# Side-chain swaps in a nanobody against a cyclic-phosphate processing receiver domain

The surface this nanobody covered ran from a helix on the target, through a short loop, and along a β-strand, with a few contacts on neighbouring helices. The target was a cyclic-phosphate processing Receiver domain-containing protein from a marine sediment metagenome. All structures and binding outcomes here were computed, and none came from an assay.

Target sequence: MLVFILEDDPVRMEKFIRELSCDEIHHVETVDAGKELLLKNKYDLLLLDHDLGGEQMVDSWKQNTGYQLAKFIPKTQNKDTPCITHTCNPAGADNILSVLPHAIKVPFPSLNIAAIGEFVEQHKQGM

Starting nanobody: QVQLVESGGGSVQAGGSLRLSCAASGQISNIYLTGWFRQAPGKEREGVAALIISDGKTYYADSVKGRFTVSLDNAKNTVYLQMNSLKPEDTALYYCAAFIIFDDPKTRSIYKNYWGQGTQVTVSA

A model of the two together, with the target as the first chain:
């Protein structure tokens, strides 16, 4: 399982590394780095935060937000890739879902990282 | 480029103990995190214990806290899992894992996880 993670919080990233059962993680902290990887690779799972650069509750129109990356994803080979937005920003999560309707929103404190494999498998069966 | 070989699995009665070993070889200098995962029949693979190489901090799943201990012998490049007070629920295939960070010149990090082939632990009631 090849996983893409947009996350700028090193504490959350460490928890992903130690709890996520996968083969490879591509981790970015910025939208621009994320666009480059999404064009080059087909992922099995996308994990998207919204608030980047150490800011919280950031307006989605700002360039360095998960919403801006989410708007780009349909233009890539990852348009149908299973996606979870783990942001605690409710407006950011709703905006991400508006452009990625197959994504699910699970705020990070509620995210069961061990159960992510079941989510990915359910999407493969729907294909 | 990293090989992990587990050993020490077997059958034991409930309340017993086992010690798993995982020998690492190859290009091991960039290992960021090492640890143990397990997979019971019909379940997903779950993290059991982890050790951060740089500072030695350890993490445990709630189901094994106080019973399992992860440790590292740097001289032998071997990570251990001491499993005490074993329960039938601990029956699983146990995998050693090593997370390696690959150098990337930009604002991205690539974490590649290497897995052993697993060692079976069976705990009878």
């Amino acid at each position: 399982m090849l996983v893409f993670i947009l996350e700028d919080d090193p504490v959350r990233m460490e928890k992903f590394i130690r709890e996520l059962s996968c083969d490879e993680i591509h981790h970015v902290e910025t939208v621009d780095a994320g666009k480059e990887l999404l064009l080059k690779n087909k992922y099995d799972l996308l994990l998207l935060d919204h608030d980047l650069g150490g800011e919280q509750m950031v307006d989605s129109w700002k360039q360095n937000t998960g919403y801006q990356l989410a708007k780009f994803i349909p233009k890539t080979q990852n348009k149908d890739t299973p996606c979870i937005t783990h942001t605690c920003n409710p407006a950011g999560a709703d905006n991400i879902l508006s452009v990625l309707p197959h994504a699910i929103k699970v705020p990070f404190p509620s995210l069961n990282i061990a159960a992510i494999g079941e989510f990915v498998e359910q999407h493969k069966q729907g294909m | 480029q990293v090989q992990l070989v587990e050993s020490g699995g077997g059958s034991v009665q409930a309340g017993g103990s086992l010690r798993l070993s995982c020998a690492a070889s190859g290009q091991i200098s960039n290992i960021y995190l090492t640890g143990w995962f397990r997979q019971a029949p019909g379940k997903e693979r779950e993290g059991v214990a982890a050790l951060i190489i740089s500072d030695g901090k350890t993490y445990y799943a709630d189901s094994v806290k106080g019973r399992f201990t992860v440790s590292l012998d740097n001289a032998k490049n071997t990570v251990y899992l001491q499993m005490n007070s074993l329960k039938p629920e601990d029956t699983a295939l146990y995998y050693c894992a090593a997370f390696i960070i690959f150098d990337d010149p930009k604002t991205r990090s690539i974490y590649k996880n290497y897995w052993g082939q697993g060692t079976q632990v069976t705990v009878s009631a």

In the starting model, the binder's CDR3 formed backbone hydrogen bonds with target D23, I25 and H27. Binder Y32, L33, Y59 and F99 faced the helix carrying target E14, I17 and R18, while binder Y111 touched both helix and strand. A script chose the swaps, applying them each time to the best design so far, and only improvements were carried forward.

## 1. R108N and Y111R

The predicted call for R108N with Y111R was that binding went down. Binder R108 had rested against target L37, and binder Y111 against target M13, I17, I25 and H27. The variant could not be placed reliably on the target, so there were no new contacts to interpret, and neither swap could be blamed separately. The starting design stayed.

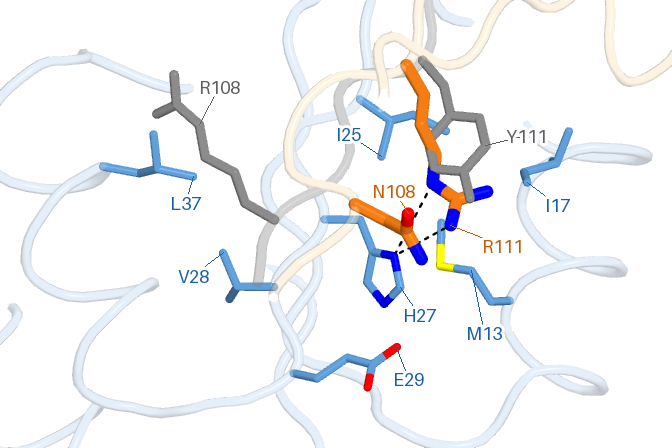
Binder swaps R108N and Y111R, with old side chains in gray, new ones in orange, and target residues including M13, I17, I25, H27 and L37 in blue. In every panel, a dashed line is a polar contact in that particular model; the discussion ignores those that don't recur across predictions.

## 2. F99V

Variant F99V was predicted to be strongly affinity-enhancing. This CDR3 position touched target I17 as either phenylalanine or valine, and binder N113 picked up a contact with target C22. That small difference hardly explains so large a gain. One possibility is that the ring was too bulky, and valine let CDR3 settle while keeping a hydrophobic contact. F99V was carried forward.

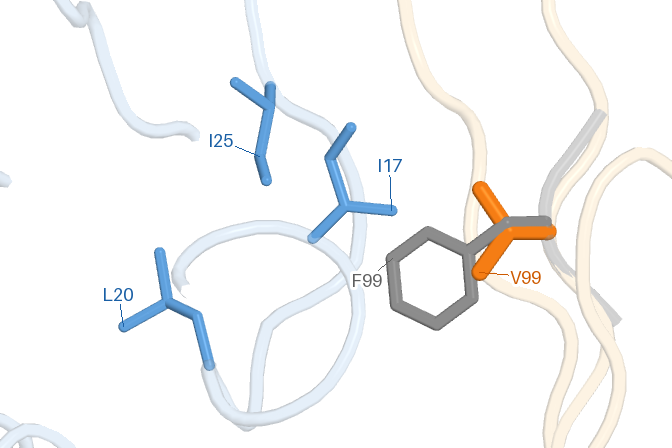
Binder swap F99V beside target I17, L20 and I25.

## 3. Y59D and Y111D

Against the best design so far, the Y59D and Y111D variant lost heavily on predicted affinity. In CDR2, Y59 had hydrogen-bonded to target E14 and leaned on target R18, whereas D59 made a salt bridge with that arginine. Binder D111 gave up the tyrosine's packing and its backbone bond to target I25, and only grazed target D23 and E24.

The whole nanobody shifted, gaining CDR3 contacts at target H27 and V28 while framework F37 and E44 lost contacts. A short, charged side chain probably suited the hydrophobic patch under position 111 poorly, though Y59D may have contributed. Both swaps were dropped.

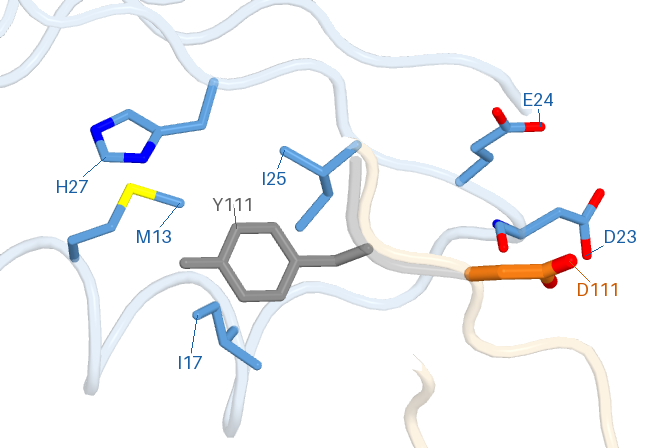
Binder swap Y111D with target M13, I17, D23, E24, I25 and H27.

## 4. L33F

Following L33F, the target was expected to be bound far more weakly than by the best design so far. The CDR1 leucine had lain against target R18, and phenylalanine reached target I17 as well. The added contact does not account for the loss, although the rigid ring may have been too large to sit comfortably against the helix. Leucine stayed.

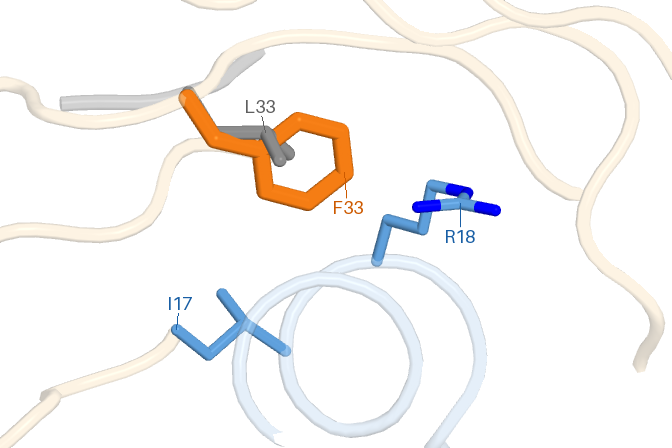
Binder swap L33F next to target I17 and R18.

## 5. T107G

For T107G, the computed call was flat binding. This CDR3 threonine had only brushed target H27, V28 and E29, and glycine did the same. The side chain apparently contributed little to the interface, and the swap was not kept.

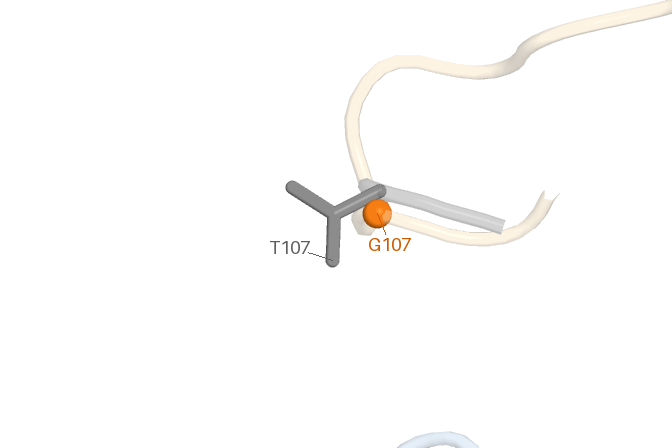
Binder swap T107G, with no target residue near enough to be drawn.

## 6. Y111R

Variant Y111R came out as strongly affinity-lowering in the prediction. Arginine kept the backbone bond to target I25, still touched target M13, I17 and H27, and added a hydrogen bond to that histidine. Elsewhere, binder Y32 bonded to target E14 and binder R45 met target S21.

What disappeared was the packing against target I25. The likely lesson is that extra hydrogen bonds could not pay for replacing a flat ring with a flexible, charged chain on a largely nonpolar patch. Tyrosine stayed.

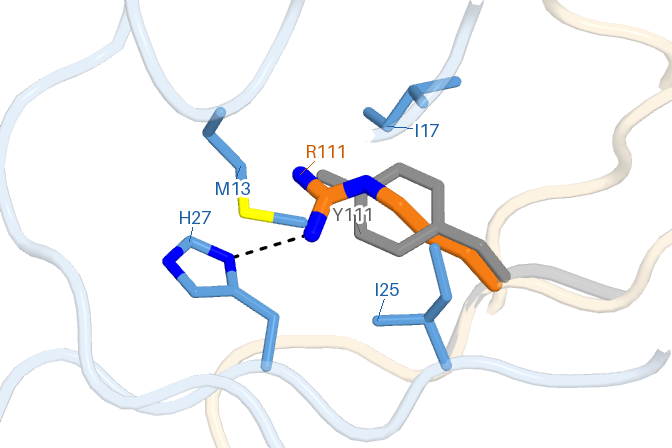
Binder swap Y111R among target M13, I17, I25 and H27.

## 7. Y32V and I52S

Compared with the best design so far, Y32V with I52S lost on modelled affinity. Y32 in CDR1 had covered target I17, and I52 in CDR2 had touched target E14. Neither smaller replacement held a lasting contact, although binder L33 now reached target I17. Thinner coverage of the helix probably caused the drop, but the cost could not be divided between the swaps. Both were discarded.

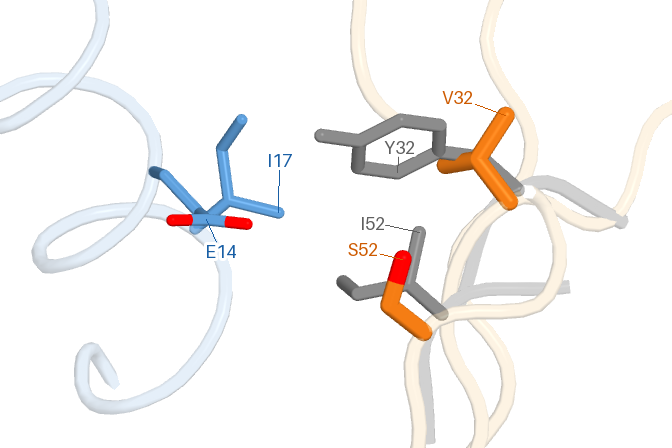
Binder swaps Y32V and I52S facing target E14 and I17.

## 8. L33I

After L33I, the target was predicted to be bound about as well as by the best design so far. Isoleucine touched target I17 in addition to R18, and binder E44 gained a contact with target G117. Phenylalanine had reached the same two helix residues and fared much worse, which suggests that size and shape mattered more than the extra contact. Leucine was retained.

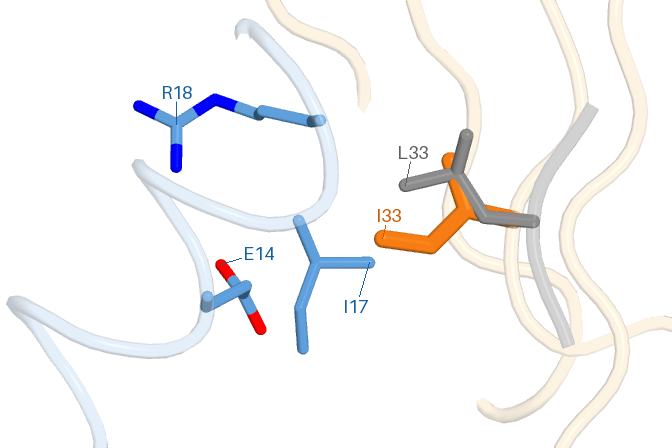
Binder swap L33I with target E14, I17 and R18.

## 9. Y111H

The call for Y111H was essentially no change in predicted binding. Histidine stopped packing against target H27 but still covered target M13, I17 and I25, with the backbone bond intact. Binder Y32 also bonded to target E14, and binder E44 touched target G117. A smaller aromatic ring seemed sufficient as long as it spanned the hydrophobic residues. The swap was not adopted.

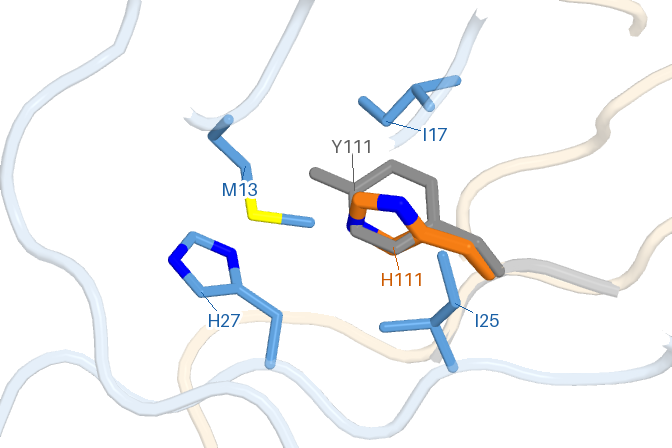
Binder swap Y111H against target M13, I17, I25 and H27.

## 10. N113I

Variant N113I was computed to be affinity-enhancing. Near the end of CDR3, asparagine had touched target C22 and D23 and hydrogen-bonded to the backbone of C22. Isoleucine lost that bond but kept both contacts and the backbone pairing with target D23, and it also reached target I25. Binder F37 lost its contact with target S21.

Extending the hydrophobic packing around target I25 was plausibly worth more than a side-chain hydrogen bond that had to compete with water. N113I joined F99V in the best design so far.

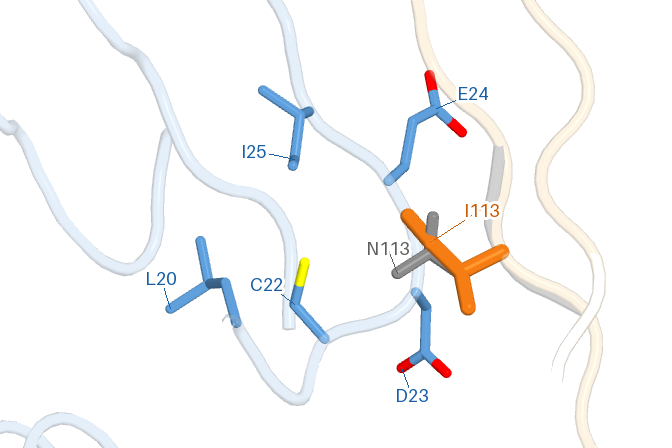
Binder swap N113I alongside target L20, C22, D23, E24 and I25.

## 11. T107I and I110E

Against the best design so far, the T107I and I110E variant lost on predicted affinity. Binder position 107 remained at the fringe, skimming target V28 and A33. Binder I110 had lain across target E24 and H26, and glutamate kept the histidine contact but brought a negative charge close to E24.

Repulsion is a reasonable explanation, though the swaps were not tested apart. New framework contacts with target S21 and G117 did not rescue the design, and it was set aside.

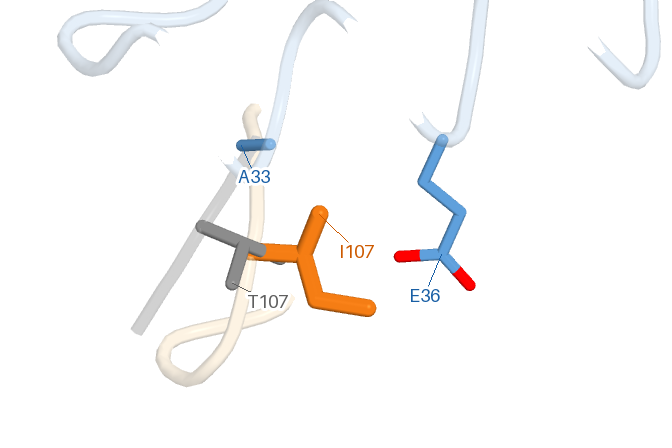
Binder swap T107I near target A33 and E36.

## 12. S109N and Y111S

Following S109N and Y111S, modelled binding was far weaker than for the best design so far. Both positions kept their backbone bonds, to target H27 and I25 respectively, and binder F37 regained target S21. Serine, however, supplied none of the tyrosine's packing on target M13, I17, I25 and H27. Backbone pairing apparently could not stand in for the ring, although a cost from S109N could not be excluded. Neither swap was kept.

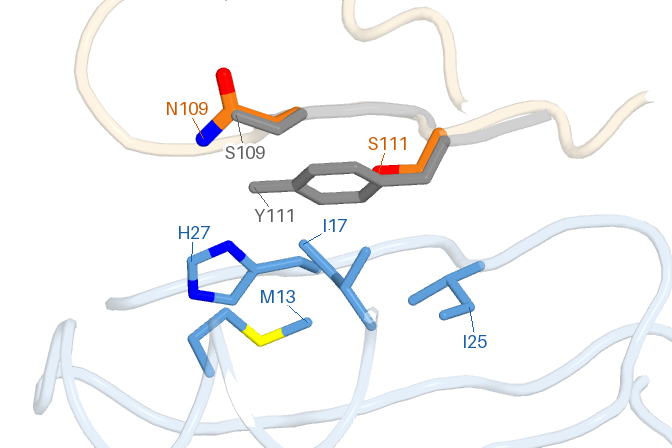
Binder swaps S109N and Y111S with target M13, I17, I25 and H27.

## 13. L33F

The predicted call for L33F, now in a design carrying N113I, was that binding fell. Phenylalanine again added target I17 to the existing R18 contact, and this time binder A50 lost touch with target R18. That was consistent with a bulky ring disturbing the fit around it. Leucine stayed in place.

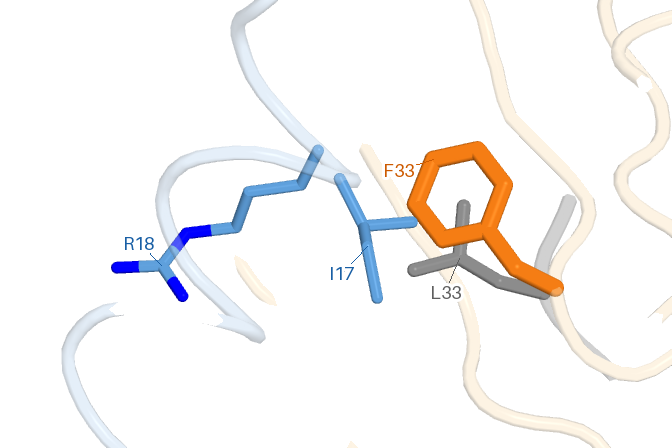
Binder swap L33F beside target I17 and R18.

## 14. V99S and R108M

The V99S and R108M variant was predicted to be affinity-preserving. Serine made only glancing contact with target I17, while methionine rested on target L37 as arginine had. Unless the two effects cancelled, this suggests that the earlier gain at binder position 99 came mostly from removing bulk. Neither swap was carried forward.

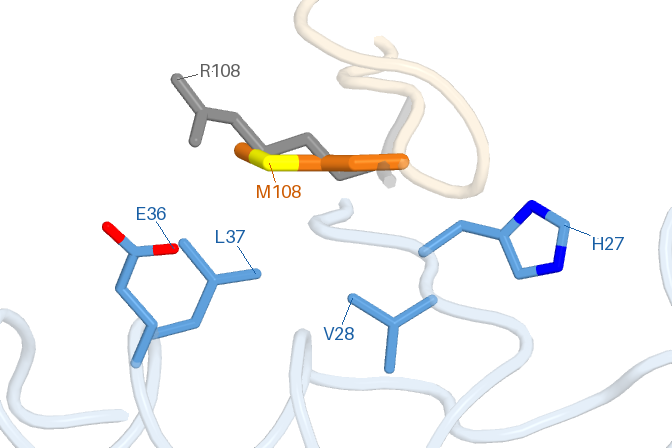
Binder swap R108M with target H27, V28, E36 and L37.

## 15. L33R

Set against the best design so far, L33R lost by a wide margin on computed affinity. Arginine formed a salt bridge with target E14 and touched target I17, but the leucine's contact with target R18 vanished, and binder Y32 came off target I17. As with phenylalanine, a larger side chain seemed to upset the local fit, and a positive charge near target R18 may have added to the cost. The swap was rejected.

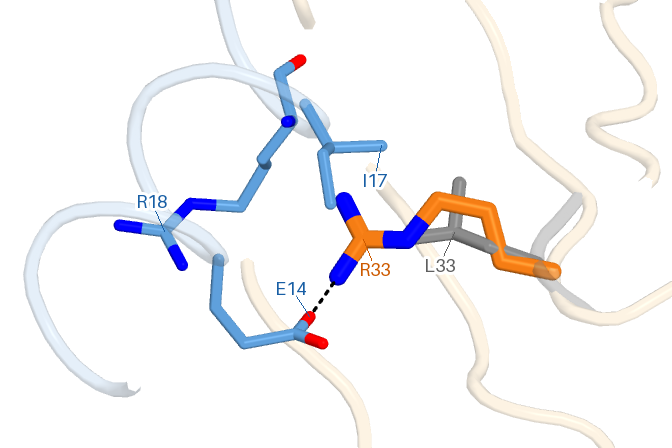
Binder swap L33R facing target E14, I17 and R18.

## 16. R108K

With R108K, the target was expected to be bound about as well as by the best design so far. Lysine lay against target L37 just as arginine had. Arginine, lysine and methionine all offer a long nonpolar stretch, which may be all this contact needed. Arginine stayed.

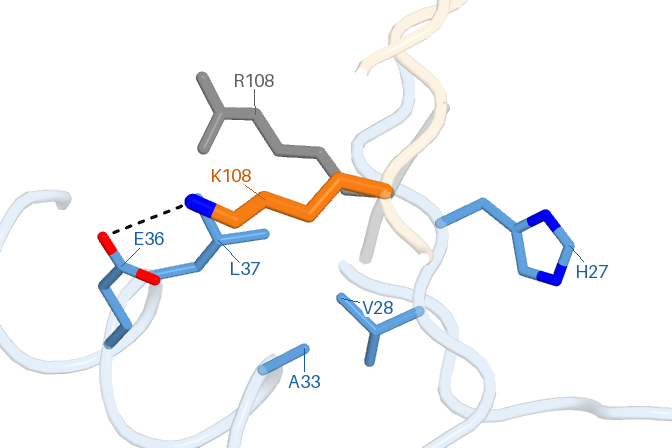
Binder swap R108K near target H27, V28, A33, E36 and L37.

## 17. R108Y and Y111W

For R108Y with Y111W, the modelled call was that binding held level. Binder Y108 kept the contact with target L37. Tryptophan covered target M13, I17 and I25, preserved the backbone bond and hydrogen-bonded to target H27. Binder Y32 traded its contact with target I17 for a bond to target E14, and binder E44 reached target G117. The result fitted a general preference for aromatic rings at binder position 111, but neither swap was kept.

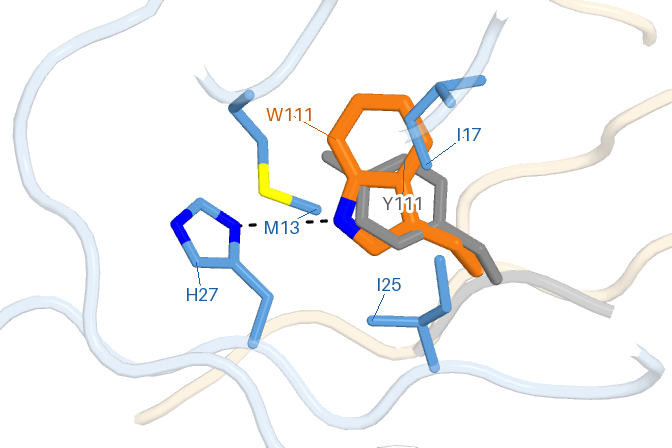
Binder swap Y111W among target M13, I17, I25 and H27.

## 18. P105T and T107G

The P105T and T107G variant was predicted to be affinity-enhancing. Binder position 105 had no stable target contact before or after, and position 107 still only skimmed target H27, V28, E29 and A33. The new contacts appeared elsewhere, between binder F37 and target L20 and between binder R108 and target V28.

Removing a proline and adding a glycine may have freed CDR3 to settle differently. T107G alone had been neutral in an earlier background, but P105T was never tried alone, so the gain belonged to the pair. Both were kept.

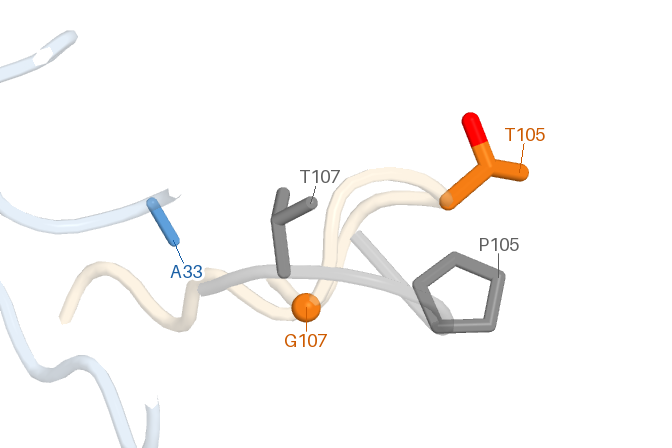
Binder swaps P105T and T107G with target A33.

## The final design and what this target wants

The best design overall carried F99V, P105T, T107G and N113I. It had a confidently modelled interface and was predicted to bind far better than the starting nanobody.

Final sequence: QVQLVESGGGSVQAGGSLRLSCAASGQISNIYLTGWFRQAPGKEREGVAALIISDGKTYYADSVKGRFTVSLDNAKNTVYLQMNSLKPEDTALYYCAAVIIFDDTKGRSIYKIYWGQGTQVTVSA

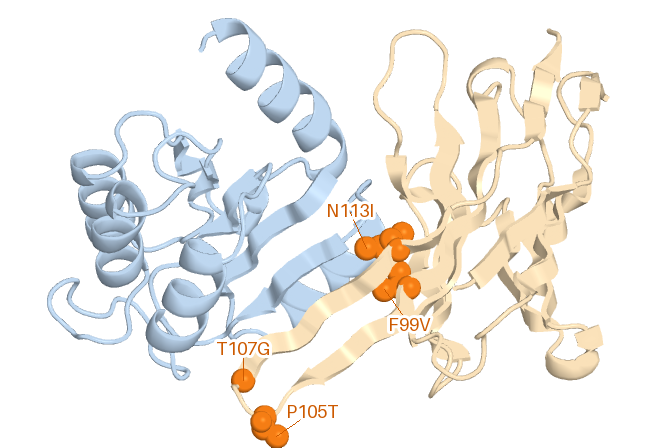
The whole final complex, with the target in pale blue, the binder in pale orange and side chains that differ from the start as orange spheres.

The predictions favored a CDR3 whose backbone paired with target H27, I25 and D23 through binder positions 109, 111 and 113. On that backbone, they favored an aromatic ring at 111 spanning target M13, I17 and I25, isoleucine over asparagine at 113, and a small residue at 99. Binder position 108 accepted several long or aromatic side chains against target L37, and threonine at 105 with glycine at 107 seemed to help indirectly.

Along the target helix, the models preferred leucine or isoleucine at binder position 33, with binder Y32, I52 and Y59 left intact, although those three were changed only in paired swaps. They disfavored phenylalanine or arginine at 33, charged or very small residues at 111, and probably an acid at 110 beside target E24. New salt bridges did not save predicted affinity in designs that gave up existing packing.